The antibody Fv in this series covered a surface of a protein adenylyltransferase made up of a loop bearing histidine and tryptophan, neighboring hydrophobic side chains and a cluster of aspartates.

Target sequence: MSLYDEVVRQKEAIRRLAAARGAVNIRLFGSVILGEETPESDLDILVEFKPGTSLLDHSALIHDLEDLLGRKVDVLSEKGLHWAVRDRILQEAVPL

Starting Fv: VH: QITLKESGPTLVKPTQTLTLTCTFSGFSRASLQDADSWIRQPPGKALEWLASIWRTGLKAYNPSLKSRLTVTKDTSKNQVVLTMTNMDPVDTATYYCARFQLGGYAYWGQGTLVTVSS VL: DIQMTQSPSSLSTSVGDRVTITCRASQDVSDNLAWYQQKPGKAPKLLIYDADTLQSGVASRFSGSGSGTDFTFTISSLQPEDVATYFCQQNRREGDTFGQGTKLEIK

Structure prediction before any mutation:
């Protein structure tokens, strides 16, 4: 079973954890979308944080998702994407 | 726990090529958004971004210097290497490596002063 | 090329004073604006990213505001350890352009 299939299987739990931390519009990108992940690969998730969220919410979401999925998770904010990668990430990202 | 360290020559003659190496320690992973970058600062002047490299191998260069710059990454050695050709005295600066993360350059090396003179 | 212009270029004030530094971008950079502190002989230290988000471990007396082209960095009550040069930097447009810096001194 691919990492993508595992993540899709857990999508309702992921959405609940994200919403609890003020995160919406959950998308996947990176190696999981390309089918290039390894057992040690991070899961790359793109979100939009609602106004008023904090760095504590961001860190807490990372921890919540790592606990759920049993692997390292990177959570990126759409607002903070670097100009060199912004268009590429937004084009590659797939809604969960 | 994360450190970056620049290494390379501190004195270079005009027209020579500069090669600088940034060695990372304490990093276990990078997201696709994280970039390893070279930034320089002439004495008493503003910081100037030179080049960035992403874990995918994507590269970006300062357009005014692009013909003189090459950035490469050796993941087996945890190193990023900058090469800058045709050095001139105006290129005298402190050269930093830094990692872009979460909207800014969150991690910096200590910098290395490179002097270009005869 | 996008230009980042800081005001003032230098500032001398007293411990406990409120300090305000501005940064103007020649083009819209949305919220993609960071602020750094640099002490003599040291590398820059990231204080604020995304215009107003405080980096982990940075004192709450530092703050930022603005979007688009006009940005403000504030120290609510200046401390002796805040003597440094402060830079803004945009990451919305090609170049990752830094401001020329503001040198902050204590009287």
């Amino acid at each position: 079973m691919s990492l993508y299939d595992e993540v899709v299987r857990q999508k309702e739990a992921i959405r609940r954890l994200a919403a609890a931390r003020g995160a919406v519009n959950i998308r996947l990108f990176g190696s999981v979308i390309l089918g290039e992940e390894t057992p040690e690969s991070d899961l790359d998730i793109l979100v939009e944080f609602k106004p008023g969220t904090s760095l504590l919410d961001h860190s807490a979401l990372i921890h919540d998702l790592e606990d759920l999925l049993g692997r390292k998770v990177d959570v990126l904010s759409e607002k903070g994407l670097h100009w060199a990668v912004r268009d590429r990430i937004l084009q590659e990202a797939v809604p969960l | 726990q994360i450190t970056l360290k620049e290494s390379g020559p501190t004195l270079v003659k005009p027209t020579q090529t500069l090669t600088l190496t940034c060695t990372f320690s304490g990093f276990s992973r990078a997201s696709l958004q994280d970039a390893d970058s070279w930034i320089r600062q002439p004495p008493g002047k503003a910081l100037e971004w030179l080049a960035s490299i992403w874990r995918t191998g994507l590269k970006a260069y300062n357009p005014s210097l692009k013909s003189r710059l090459t950035v490469t990454k050796d993941t087996s050695k945890n190193q990023v290497v900058l090469t800058m050709t045709n050095m001139d005295p105006v290129d005298t600066a402190t050269y930093y490596c830094a990692r872009f993360q979460l909207g800014g350059y969150a991690y910096w090396g200590q910098g290395t002063l490179v002097t270009v003179s005869s | 090329d996008i230009q980042m212009t800081q005001s003032p270029s230098s500032l001398s004030t007293s411990v406990g004073d409120r300090v305000t530094i501005t940064c103007r971008a020649s083009q819209d950079v949305s919220d993609n604006l960071a602020w750094y502190q640099q002490k003599p002989g040291k590398a820059p230290k990231l204080l604020i990213y995304d215009a107003d988000t405080l980096q982990s471990g940075v004192a709450s007396r530092f703050s930022g505001s603005g979007s688009g082209t006009d940005f403000t960095f504030t120290i609510s009550s200046l401390q002796p350890e805040d003597v440094a040069t402060y830079f803004c930097q945009q990451n919305r447009r090609e170049g990752d352009t830094f401001g020329q810096g503001t040198k902050l001194e204590i009287k």

All structures and binding effects were computed, not measured. Numbering is sequential along each chain. Antibody residues are marked heavy or light, and unmarked residues belong to the target. Each design was built on the best so far, called the reference.

## Design 1

Heavy S31F was combined with light L54V+N91H+E94Y. Heavy Ser31 had rested against target Asp74, light Leu54 had grazed Leu55, and light Asn91 and Glu94 had contacted Trp83. Together, the mutations likely disfavored complex formation. The complex could not be modelled reliably, so the cause remained unclear.

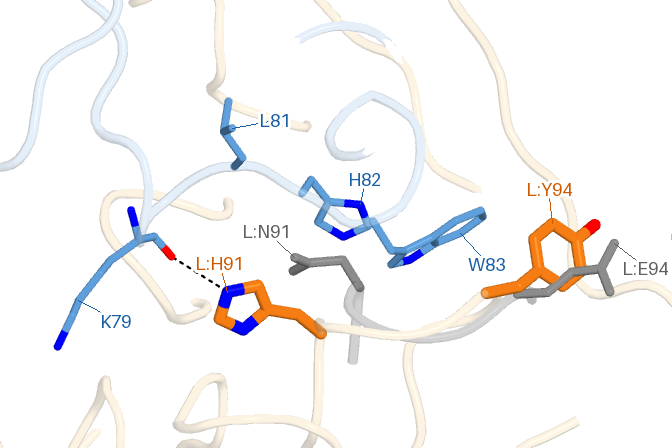
Light N91H+E94Y near target Lys79, Leu81, His82 and Trp83, with old side chains gray, new ones orange and the target blue. Dashes in these pictures mark polar contacts in a single prediction; the text counts only contacts that most of the models share.

## Design 2

Heavy R29Y + light N91Y replaced an arginine salt-bridged to target Asp42 and Asp74, and an asparagine bonded backbone to backbone with Trp83. Predicted binding was about level with the reference. Heavy Tyr29 met Ser41, while light Tyr91 kept the backbone bond and leaned on His82. Added packing may have offset the lost salt bridges.

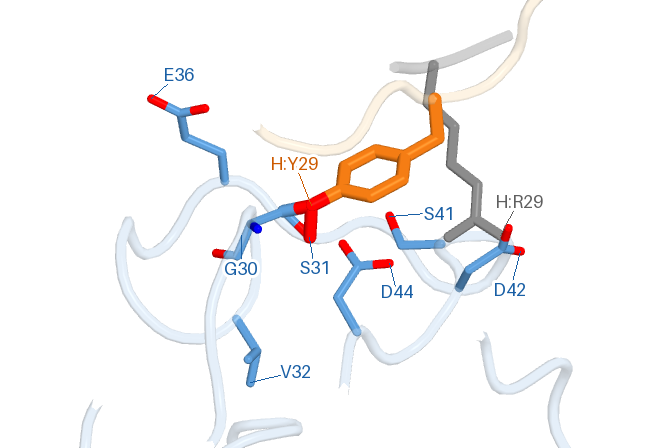
Heavy R29Y near target Ser41 and Asp42, with the old binder overlaid on the new pose.

## Design 3

Light R92Y+R93H changed two CDR-L3 arginines, the first close to target Arg86, the second hydrogen-bonded through its backbone to Trp83. The pair seemed inconsequential for predicted binding. Light Tyr92 traded charge repulsion for packing and a backbone bond with Arg86, to no evident benefit. Light His93 kept the Trp83 bond, which needed no particular side chain.

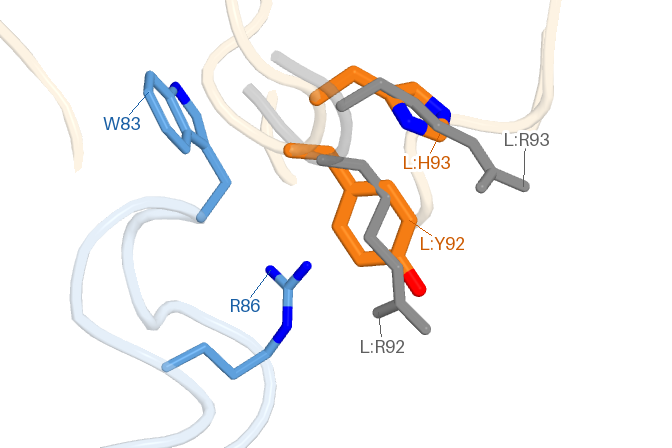
Light R92Y+R93H beside target Trp83 and Arg86.

## Design 4

Heavy R29K + light D96L altered the arginine paired with target Asp42 and Asp74, and the aspartate hydrogen-bonded to His82 and Trp83. Benchmarked against the reference, the variant ranked far lower for predicted binding. No dependable structure emerged. Leucine's side chain cannot accept hydrogen bonds, making light D96L the likelier cause, although it was not tested alone.

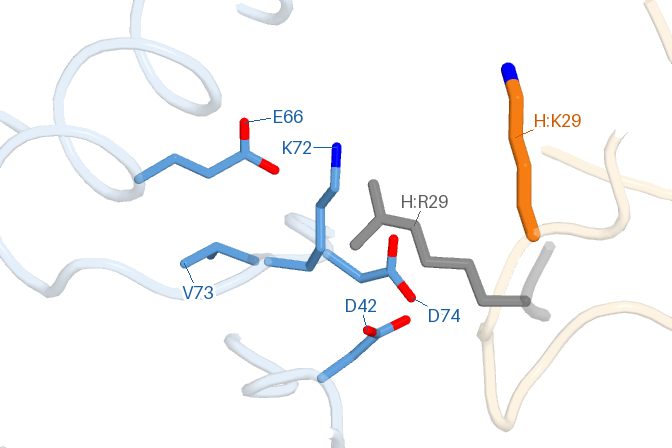
Heavy R29K near target Asp42 and Asp74, with the variant overlaid on the earlier pose.

## Design 5

Heavy R55N accompanied light D31Q+S56W+R92W. Heavy Arg55 and light Asp31 had formed salt bridges with target Asp44 and Lys79, respectively, while light Ser56 lay near Leu55 and light Arg92 near Arg86. The set was a neutral change for computed binding. Both bridges vanished, perhaps balanced by light Trp56 settling on Leu55 and Leu56, and light Trp92 on Arg86.

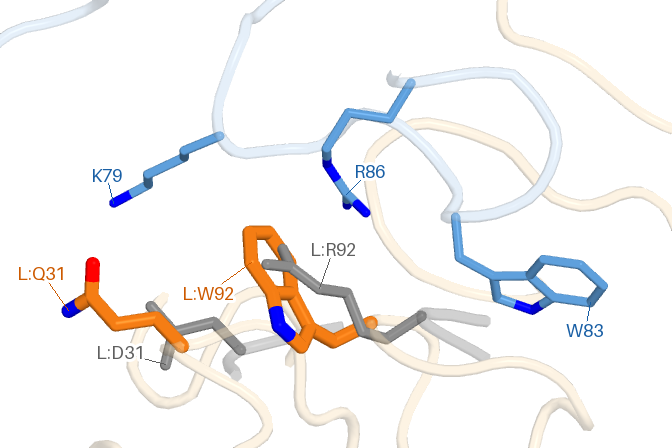
Light D31Q+R92W with target Lys79, Trp83 and Arg86.

## Design 6

Heavy S31G+A60L+F100M+L102I spanned all three heavy CDRs. The old residues had, in order, pressed on target Asp74, brushed Trp83, pressed on His82 and brushed His58. The combination was predicted to disfavor complex formation. Losing the aromatic ring beside His82 may have mattered, but the model was too uncertain to tell.

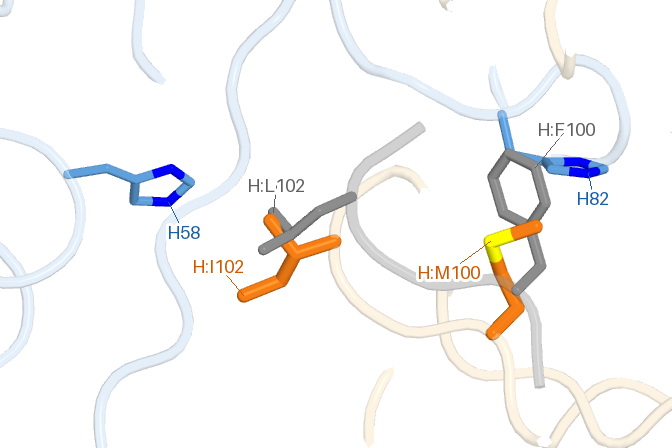
Heavy F100M+L102I with target His58 and His82.

## Design 7

Before heavy R29N+A30R+Q33L+G103H, heavy Arg29 had bridged target Asp42 and Asp74, and heavy Ala30 had no stable partner. Heavy Gln33 had touched Leu76 and Leu81 and bonded to the backbone of Gly80, which heavy Gly103 grazed. Set against the reference, the variant was indistinguishable in predicted binding. Heavy Arg30 took over the Asp42 bridge, and heavy Leu33 contacted Phe29, Leu76, Val85 and Ile89, possibly compensating for lost polar bonds.

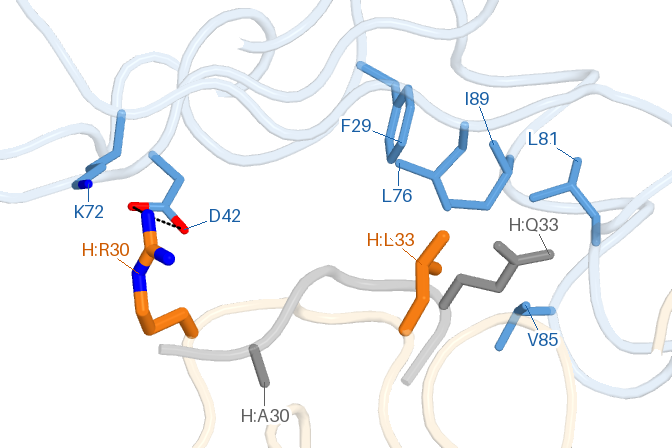
Heavy A30R+Q33L with target Phe29, Asp42, Lys72, Leu76, Val85 and Ile89.

## Design 8

Heavy Q33N shortened by one methylene the CDR-H1 glutamine that contacted target Leu76, Gly80 and Leu81. It appeared strongly favorable to predicted binding, and this design became the reference. Heavy Asn33 kept those contacts and added a hydrogen bond to the His82 backbone. Heavy Leu58 and Ala60 also closed onto Ala84 and Trp83, although light Thr53 left Leu55. The shorter amide probably matched the loop's backbone better, letting the heavy chain sit more snugly.

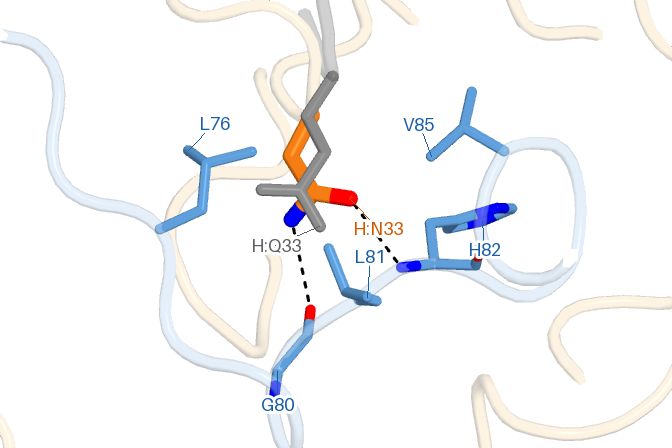
Heavy Q33N with target Leu76, Gly80, Leu81 and His82.

## Design 9

Light N91L replaced the asparagine whose backbone paired with that of target Trp83. The variant ranked about equally with the new reference for predicted binding. Light Leu91 lost that bond and only skimmed His82 and Trp83, suggesting that the bond was dispensable here.

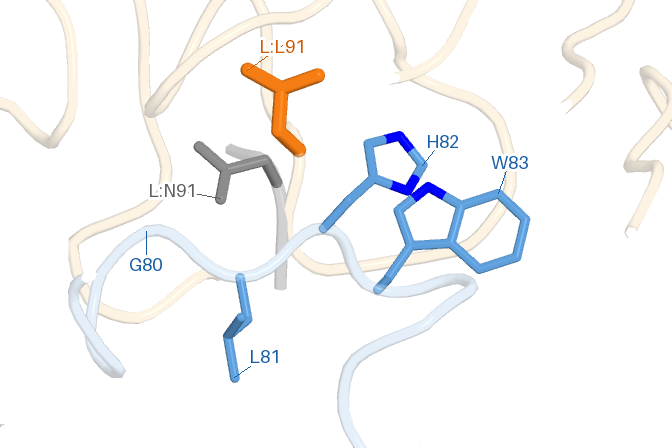
Light N91L beside target Gly80 through Trp83.

## Design 10

Heavy L102G removed a CDR-H3 side chain in faint contact with target Leu55, His58 and Gly80. The change was neutral for modelled binding. Glycine made no lasting contact, so the leucine had probably contributed little.

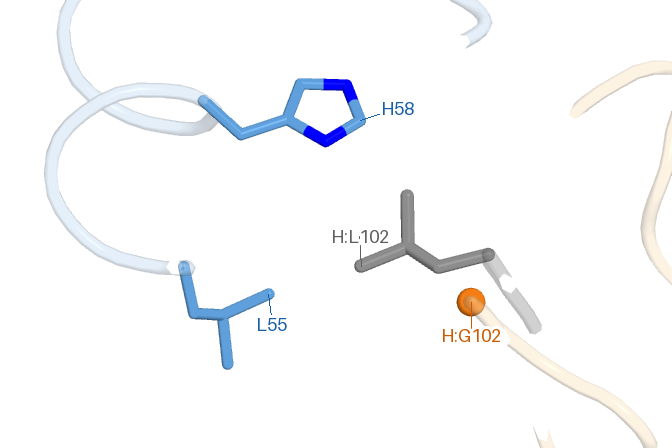
Heavy L102G near target Leu55 and His58.

## Design 11

Light D31S+Y49F changed a CDR-L1 aspartate salt-bridged to target Lys79 and a framework tyrosine that scarcely reached Leu55. The pair was predicted to favor complex formation and was carried forward. Light Ser31 gave up the bridge, light Phe49 packed against Leu55, and light Asn32 gained a bond to the Leu81 backbone. A ring without a hydroxyl may suit the nonpolar leucine better, though neither mutation was isolated.

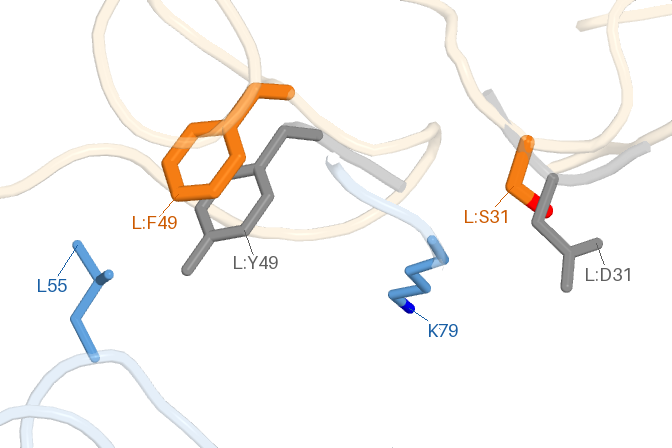
Light D31S+Y49F with target Leu55 and Lys79.

## Design 12

Heavy L32W+R55P replaced a leucine lying on target Phe29 and Asp44 and an arginine now bridging Asp42 and Asp74. Predicted binding was inferior to that of the reference. Heavy Trp32 reached Phe29, Gly30, Ile89 and Glu92 and bonded to Asp44, while heavy Pro55 held no contact. Since design 5 had tolerated losing this arginine, proline's rigidity or tryptophan's bulk may have added to the cost.

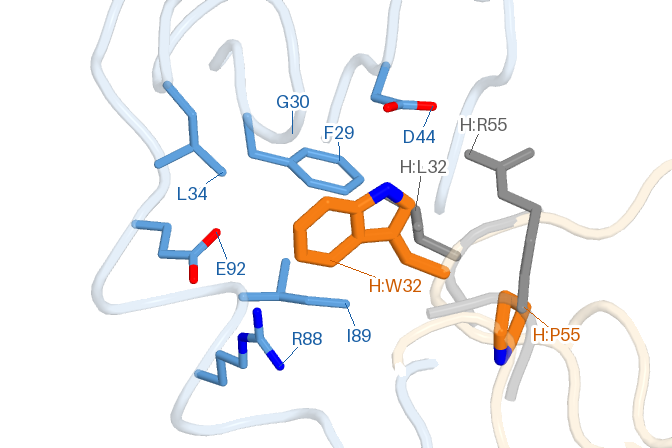
Heavy L32W+R55P with target Phe29, Asp44, Ile89 and Glu92.

## Design 13

Heavy L32A + light R92H trimmed the leucine on target Phe29 and Asp44 and replaced the arginine against Arg86. The mutations seemed to matter little for predicted binding. Heavy Ala32 still touched Phe29, and its backbone bonded to Asp74, perhaps making up for its smaller size. Light His92 merely brushed Trp83.

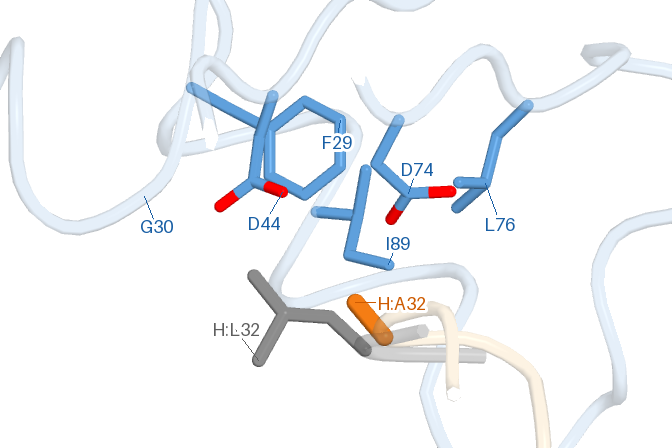
Heavy L32A with target Phe29, Asp44 and Asp74.

## Design 14

Heavy R29Y+L32V changed the arginine contacting target Asp42, Lys72 and Asp74, and the leucine on Phe29 and Asp44. The variant ranked below the reference for computed binding. Heavy Tyr29 found no stable partner, and heavy Val32 kept only Phe29. Unlike in design 2, no new packing offset the lost salt bridges, which may explain the decline.

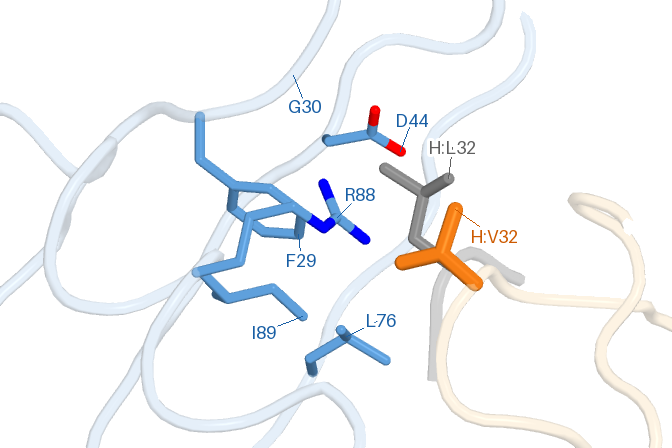
Heavy L32V with target Phe29, Gly30 and Asp44.

## Design 15

Heavy L32V+W54F joined light F49Y+N91R. Heavy Leu32 had touched target Phe29 and Asp44, and heavy Trp54 had covered His82, Ala84 and Val85. Light Phe49 had met Leu55, and light Asn91 Trp83. The set was a setback for predicted binding. Heavy Phe54 kept the same partners, and light Arg91 bonded to the Gly80 and Leu81 backbones. However, heavy Val32 lost Asp44, light Tyr49 loosened from Leu55, and light Asn32 lost its Leu81 bond, which together may have outweighed the gains.

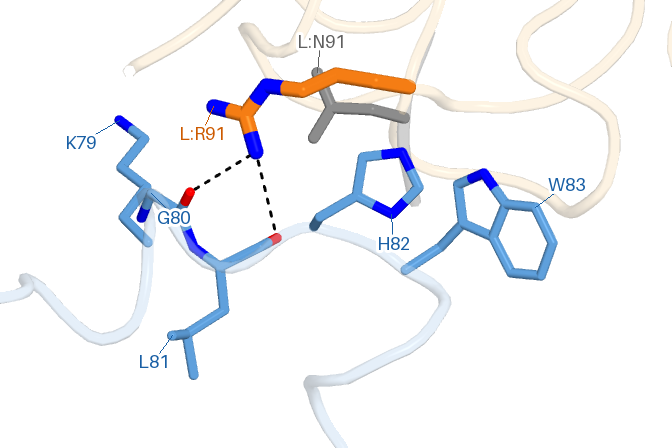
Light N91R beside target Lys79 through Trp83.

## Design 16

Heavy R29K+L32A+T56D came with light G95K. Heavy Arg29 had bridged target Asp42 and Asp74, heavy Leu32 had touched Phe29 and Asp44, heavy Thr56 had lacked a stable contact, and light Gly95 had grazed Trp83. The mutations were predicted to favor complex formation and were kept. Heavy Asp56 formed a salt bridge with Arg88, heavy Lys29 retained the Asp42 bridge, and heavy Ala32 kept Phe29 while its backbone bonded to Asp74. Light Lys95 stayed peripheral. The new charge pair plausibly helped, but its share could not be separated.

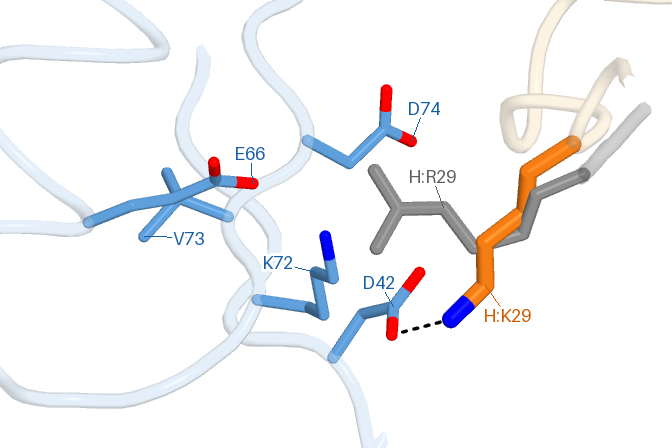
Heavy R29K with target Asp42, Lys72 and Asp74.

## What the predictions favored

Design 16 was the best overall and ranked far above the start for predicted binding. It carried heavy R29K+L32A+Q33N+T56D and light D31S+Y49F+G95K.

Final Fv: VH: QITLKESGPTLVKPTQTLTLTCTFSGFSKASANDADSWIRQPPGKALEWLASIWRDGLKAYNPSLKSRLTVTKDTSKNQVVLTMTNMDPVDTATYYCARFQLGGYAYWGQGTLVTVSS VL: DIQMTQSPSSLSTSVGDRVTITCRASQDVSSNLAWYQQKPGKAPKLLIFDADTLQSGVASRFSGSGSGTDFTFTISSLQPEDVATYFCQQNRREKDTFGQGTKLEIK

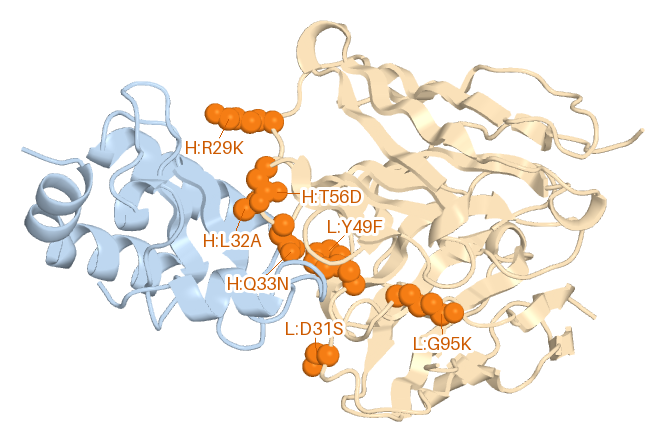
The final complex, with the target pale blue, the antibody pale orange and mutated side chains as orange spheres.

The predictions favored a close fit to the target loop from Lys79 to Val85. The clearest preference was for asparagine at heavy 33, bonding to the loop's backbone. Aromatic heavy Trp49, Trp54 and Phe100 surrounded His82 and Trp83, and light Asp96 hydrogen-bonded to both.

Around this core, combined mutations pointed to complementary charges: positive at heavy 29 and 55 facing the target's aspartates, and negative at heavy 56 facing Arg88. They also supported phenylalanine at light 49 against Leu55, and alanine or leucine at heavy 32 against Phe29.

The predictions argued against leucine at light 96, proline at heavy 55, and valine or tryptophan at heavy 32, although each was tested only alongside other mutations. Extra packing gained at the expense of polar bonds usually brought no predicted benefit.